Nanobody substitutions against Killer protein from Photorhabdus

The target is Killer protein from Photorhabdus: MIKSWKHKGLRKYYEKGTTAGIVAHHANRLDLLLNALDLASCLNDLSLPSFQLHPLTGDRKGIWAVSVSGNWRLTFEFNDGDVYTYGFQDASRRQRSESPGA

The starting nanobody (VHH), numbered sequentially rather than by an antibody scheme, is: QVQLVESGGGLVQAGGSLRLSCAASGFTLSIADVAWFRRAPGKEREFVAAIDWSGGSTFYTDSVKGRFTISRDHAKNTVSLQMNSLRPEDTAVYYCATFFPYTTDSYWGQGTRVTVSA

Co-folded model of the target and the binder:
């Protein structure tokens, strides 16, 4: 179950369907990812090949990532079925969509 | 490229059953994870069920667990959603969608309407 949100726009999208705080063309992908995060009881439940689930290293050890688009990742901690989302990571470059950002 | 066509929707009384089908053309579903979503009147789109590319792992939202079964048929290149013990709250347009390991695009069908009357 998702217990916390550091990204306000992502929370509003998940709870209300409001796309103003996210990249609008990510909406379909985020629906799959966020519902899977909310329903997961263990990390193996997030092992769909299209998610590309992987752990982060170094300063960010203990944080997991799943693929949203291109180099965009959704990052989170996972503990005993509970998810603590951090928000988006763009490893290559910042990309803006036609939607307003958060 | 990818075309997805849902079928099997209709009107059914509460307690009844329907079987939805998602047929792909232009590629094999054996390379894609597949999910069903639904959108009820006046509500947001919600996740229903997913099946991985191999058919080995399935996932269901809590409100449908035990009543709905997602499956794939590699020979027919289809994914199906068997819906049993239908309730009025299952009334929605149902969409199938594909997700791939090598691209972040998702491809969606047009939707099939399910109406469950009391």
């Amino acid at each position: 179950m998702i217990k916390s949100w550091k990204h306000k726009g992502l929370r509003k999208y998940y709870e209300k369907g409001t796309t103003a705080g996210i990249v609008a063309h990510h909406a379909n992908r985020l629906d799959l990812l966020l519902n899977a995060l909310d329903l997961a009881s263990c990390l193996n439940d997030l092992s769909l090949p299209s998610f590309q689930l992987h752990p982060l290293t170094g300063d960010r050890k203990g944080i997991w990532a799943v693929s949203v688009s291109g180099n965009w990742r959704l990052t989170f901690e996972f503990n005993d079925g509970d998810v603590y989302t951090y928000g988006f990571q763009d490893a290559s470059r910042r990309q803006r969509s036609e939607s307003p950002g958060a | 490229q990818v075309q997805l066509v849902e079928s099997g929707g209709g009107l059914v009384q509460a307690g009844g059953s329907l079987r939805l089908s998602c047929a792909a053309s232009g590629f094999t579903l054996s390379i894609a994870d597949v999910a069903w979503f639904r959108r009820a009147p006046g509500k947001e789109r919600e996740f229903v069920a997913a099946i991985d590319w191999s058919g080995g792992s399935t996932f269901y939202t809590d409100s449908v667990k035990g009543r709905f079964t997602i499956s794939r048929d590699h020979a027919k290149n289809t994914v199906s959603l068997q819906m049993n013990s239908l309730r009025p709250e299952d009334t929605a347009v149902y969409y199938c969608a594909t997700f791939f390991p090598y691209t972040t695009d998702s491809y969606w069908g047009q939707g099939t309407r399910v109406t469950v009357s009391a």

All structures and outcomes here are computed predictions, and none has been confirmed by experiment.

1. Methionine in place of Phe99, in the binder's CDR3, is predicted to be harmful. In the parent sequence, meaning the best design so far, the phenylalanine ring rests against Arg29 and Leu32 on a target helix. The variant cannot be placed reliably on the target, so its contacts are unknown. A flat, rigid ring may cover the leucine and the aliphatic stem of the arginine better than a flexible chain can. Phe99 stays.

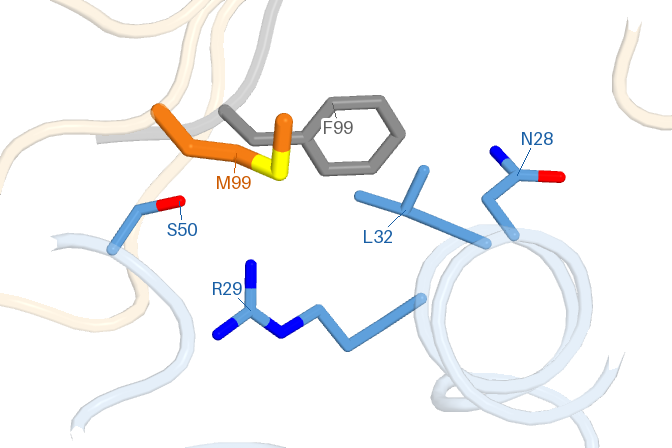
Methionine (orange) in place of the binder's Phe99 (gray), with target residues Asn28, Arg29, Leu32 and Ser50 in blue. Only one of the repeated predictions is pictured each time, with dashes for its possible hydrogen bonds; the text follows the consensus of the predictions, so the two can differ.

2. With leucine in place of Ala35 in CDR1, the nanobody is predicted to bind worse. The alanine only grazes the target's Leu32, and the leucine version yields no dependable binding geometry. A light contact need not mean there is space to fill, and the larger side chain may crowd the target or its own neighbors. Alanine is retained.

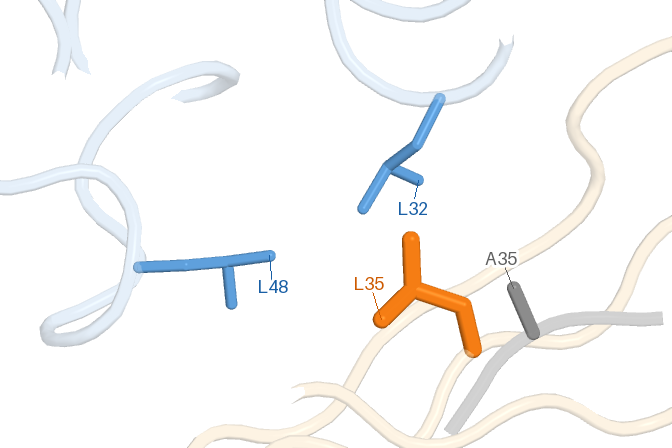
Leucine in place of the binder's Ala35, near target residues Leu32 and Leu48.

3. Serine in place of Thr104 in CDR3 gives a poorer predicted binder. Threonine lies against Ser69 on a target strand, whereas the arrangement with serine is uncertain. Serine keeps the hydroxyl but lacks the methyl group, which suggests that threonine's branched shape matters for the fit. The parent sequence is unchanged.

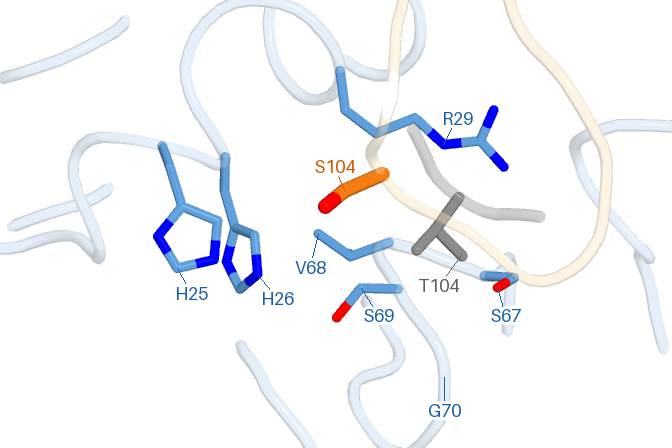
Serine in place of the binder's Thr104, with target residues including His25, His26, Arg29 and Ser69.

4. Valine in place of Phe99 in CDR3 is predicted to destabilize the complex. The ring that meets the target's Arg29 and Leu32 is gone, and no trustworthy placement shows what valine does instead. Valine is hydrophobic but short, so it probably cannot span both residues. Together with the methionine result, this implies that nonpolar character alone is insufficient, and the substitution is dropped.

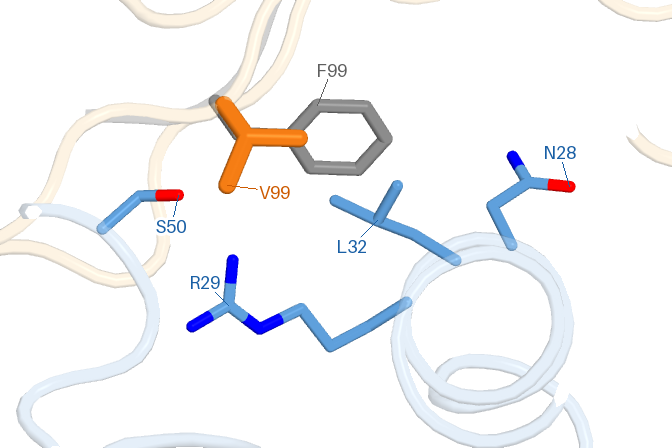
Valine in place of the binder's Phe99, overlaid on the parent's pose beside target residues Asn28, Arg29, Leu32 and Ser50.

5. With valine in place of Asp52 in CDR2, the modelled interface deteriorates. The aspartate sits against the target's Leu48, which might seem a natural partner for valine, yet the variant has no well-defined position on the target. One possibility is that a side chain branching so close to the backbone fits this part of the loop poorly. The parent sequence stands.

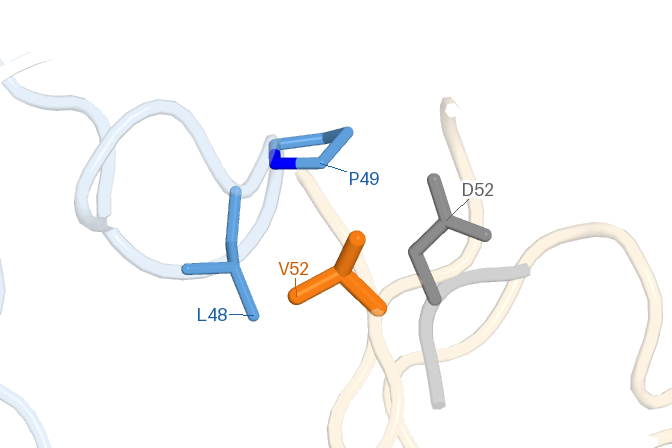
Valine in place of the binder's Asp52, next to target residues Leu48 and Pro49.

6. Leucine in place of Ser106 in CDR3 is predicted to be harmful. Serine makes only glancing contact with the target's Asn28, and the leucine complex is too uncertain to interpret. A larger, nonpolar group may be hard to accommodate beside the polar amide of that asparagine. Serine remains.

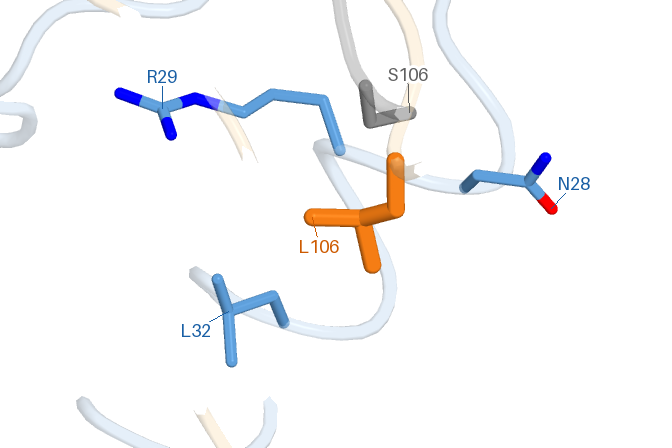
Leucine in place of the binder's Ser106, with target residues Asn28, Arg29 and Leu32.

7. A nanobody with histidine in place of Thr104 in CDR3 is predicted to bind worse. Threonine's contact with the target's Ser69 has no reliable counterpart in the variant, whose docking is unresolved. Since both the smaller serine and the larger histidine fall short, the site seems to favor threonine's size and shape. Threonine is kept.

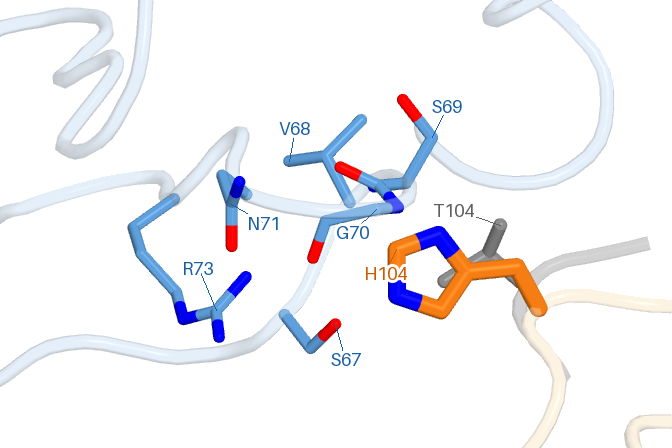
Histidine in place of the binder's Thr104, overlaid on the parent's pose near target residues Ser67 to Asn71 and Arg73.

8. Tryptophan in place of Pro101 in CDR3 makes a poorer predicted binder. Proline lightly brushes the target's Pro49, Ser50 and Gln52, and the prediction does not settle on a bound arrangement for tryptophan. The indole may be too bulky, or the loop may need the backbone restraint that proline supplies. This trial cannot separate the two, and proline stays.

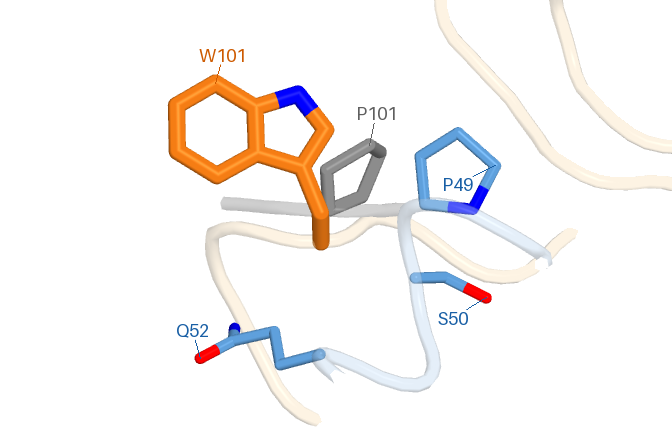
Tryptophan in place of the binder's Pro101, beside target residues Pro49, Ser50 and Gln52.

9. Serine in place of Asp33 in CDR1 is predicted to destabilize the complex. Aspartate nestles against the target's Leu48 and Ser50 and hydrogen bonds to both the backbone and the side chain of Ser50. The variant's contacts cannot be assigned with confidence, but a short hydroxyl side chain is unlikely to match the reach and paired oxygens of a carboxylate. Aspartate is retained.

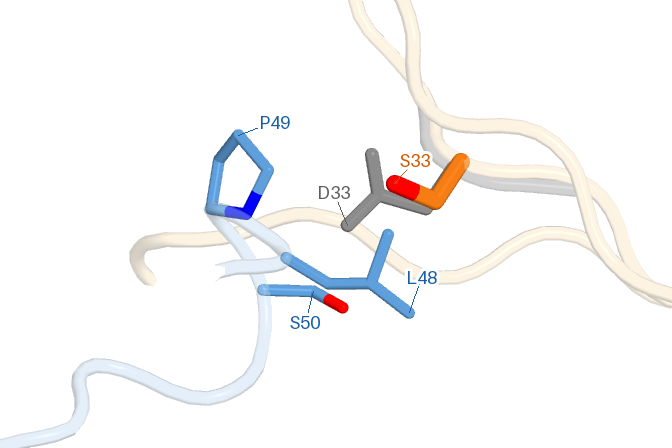
Serine in place of the binder's Asp33, overlaid on the parent's pose with target residues Leu48, Pro49 and Ser50.

10. With serine in place of Gly56 in CDR2, the modelled interface improves. Neither residue makes consistent contact with the target, although a hydrogen bond appears elsewhere, between the backbone of the binder's Thr103 and the target's Arg29. Local contacts do not explain the gain; serine might act indirectly by limiting the flexibility of CDR2. This variant becomes the parent sequence.

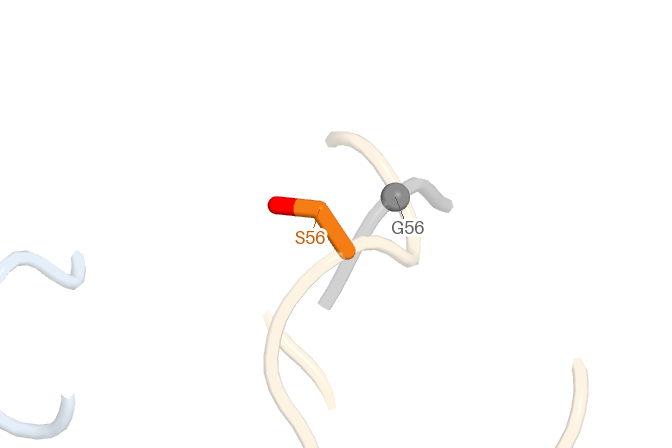
Serine in place of the binder's Gly56, with no target residue near enough to draw.

11. Tryptophan in place of Ser106 in CDR3 is predicted to be very harmful. The serine just reaches the target's Asn28, while the tryptophan variant finds no credible placement. As with leucine, bulk is the likely problem, and the heavier penalty for the larger side chain fits that reading. The parent sequence from trial 10 stands.

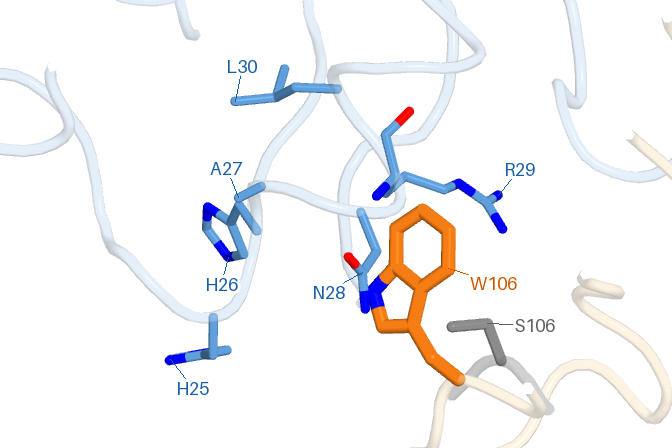
Tryptophan in place of the binder's Ser106, overlaid on the parent's pose alongside target residues His25 to Leu30.

12. Glycine in place of Asp52 and leucine in place of Ser57, both in CDR2, together with glycine in place of Tyr102 in CDR3, give a better predicted binder. Where the binder's Ser57 has no lasting contact, Leu57 lies against the target's Asp45, Ser47 and Leu48. Gly52 only skims that Leu48, so the new leucine may take over packing that the aspartate gives up. In CDR3, tyrosine's packing against the target's Gln52 gives way to a hydrogen bond from the Gly102 backbone to the same residue, perhaps helped by glycine's conformational freedom. Meanwhile, the binder's Phe59 loses its contact with the target's Asp45, and the binder's Thr103 loses its backbone bond to the target's Arg29. No single substitution can be credited, and all three enter the parent sequence.

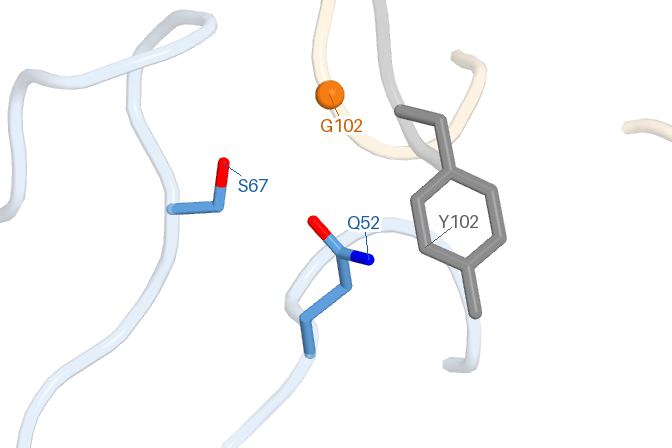
Glycine in place of the binder's Tyr102, with target residues Gln52 and Ser67.

13. Serine in place of Trp53 in CDR2 is predicted to be harmless, with no clear benefit. Tryptophan leans on the target's Pro49, which serine scarcely reaches, and the bond from the binder's Thr103 backbone to the target's Arg29 returns. Either the ring contact contributes little or the regained bond offsets its loss. The parent sequence keeps tryptophan.

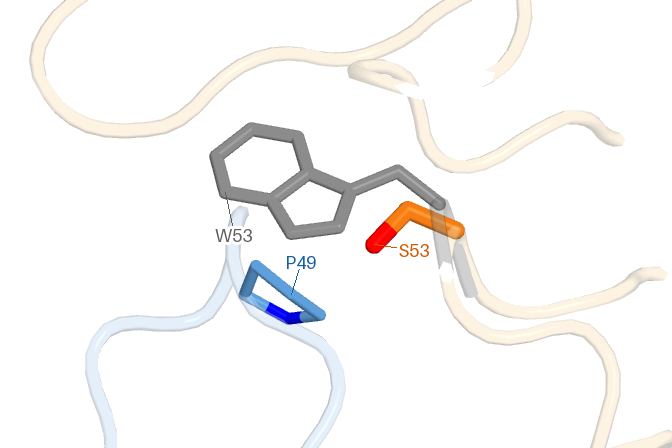
Serine in place of the binder's Trp53, beside target residue Pro49.

14. With isoleucine in place of Phe99 in CDR3, the nanobody is predicted to bind far worse. Phenylalanine still covers the target's Arg29 and Leu32 in the parent sequence, and the isoleucine complex has no reliable geometry. A third nonaromatic, hydrophobic replacement faring poorly strengthens the inference that the broad ring is what suits this patch. The substitution is discarded.

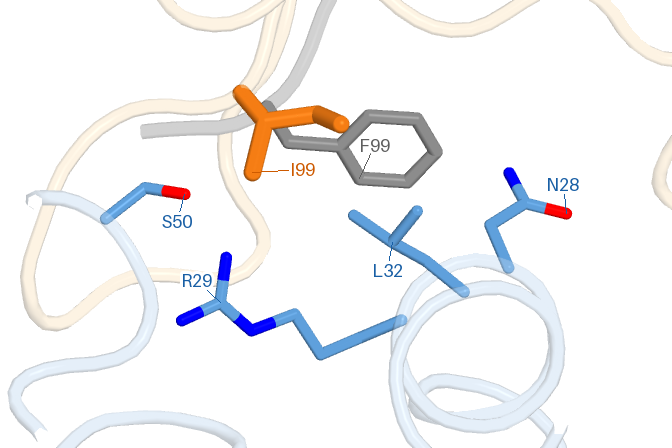
Isoleucine in place of the binder's Phe99, with target residues Asn28, Arg29, Leu32 and Ser50.

15. Isoleucine in place of Val34 in CDR1 leaves the modelled interface essentially unchanged. Neither side chain engages the target consistently, so the extra carbon is probably accommodated without disturbing the binding surface. Valine stays in the parent sequence.

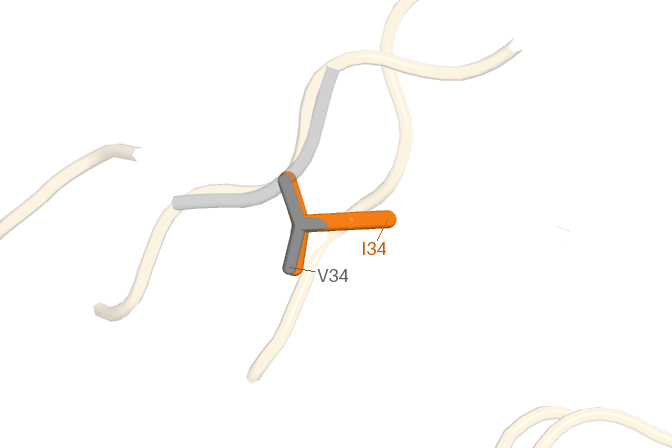
Isoleucine in place of the binder's Val34, with no target residue close enough to show.

16. Serine in place of Thr58 in CDR2 is predicted to be helpful. Neither residue has a persistent contact with the target, so the contacts leave the gain unexplained. An effect on the positioning of the binder's neighboring Leu57 and Phe59 is conceivable. The substitution is carried forward.

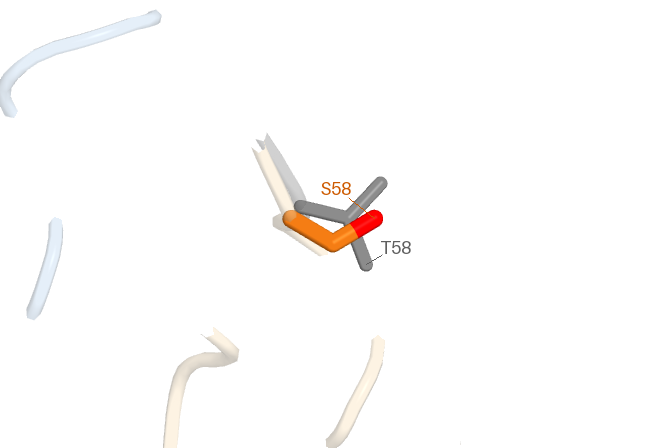
Serine in place of the binder's Thr58, with no target residue within drawing range.

The best design overall is the one from trial 16: QVQLVESGGGLVQAGGSLRLSCAASGFTLSIADVAWFRRAPGKEREFVAAIGWSGSLSFYTDSVKGRFTISRDHAKNTVSLQMNSLRPEDTAVYYCATFFPGTTDSYWGQGTRVTVSA

It differs from the start by Gly52, Ser56, Leu57, Ser58 and Gly102. It is a far better predicted binder than the starting nanobody, and its interface is modelled with confidence.

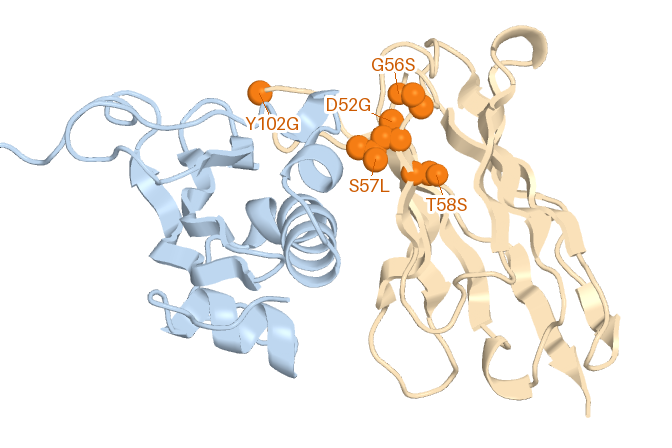
The whole final complex, with the target in pale blue, the binder in pale orange and the side chains that differ from the start as orange spheres.

The predictions favor a binder that covers the target's helical surface around Leu32 with aromatic rings. The binder's Phe99, against the target's Arg29 and Leu32, is the best-supported case. In the framework, Phe37 meets the target's Asp31 and Leu32, Phe47 meets its Leu32, Asn35 and Leu39, and Trp108 meets its Asn28. Framework Arg45 adds a hydrogen bond to that Asn28 and a salt bridge to the target's Asp31. These framework roles rest on modelled contacts alone, since no trial alters them.

Around the target's Leu48 and Ser50, the predictions favor aspartate at binder position 33 for hydrogen bonding, with hydrophobic cover nearby. In the final design the binder's Leu57 and Phe59 share the target's Leu48, and Phe59 also reaches its Ala36 and Leu39. The large ring at binder position 53 appears dispensable.

Further along CDR3, compact residues and backbone hydrogen bonds are favored. The binder's Phe100 backbone bonds to the target's Arg29, and its Gly102 backbone to the target's Gln52 and Gly70. Proline suits binder position 101, against the target's Ser50 and Gln52, and threonine suits position 104, against the target's His25, His26 and Ser69.

The predictions argue against aliphatic replacements for the binder's Phe99, serine at position 33, valine at 52, and serine or histidine at 104. They also disfavor added bulk at positions 35, 101 and 106, where contact is light in the starting design but every larger side chain tried gives a poorer predicted binder.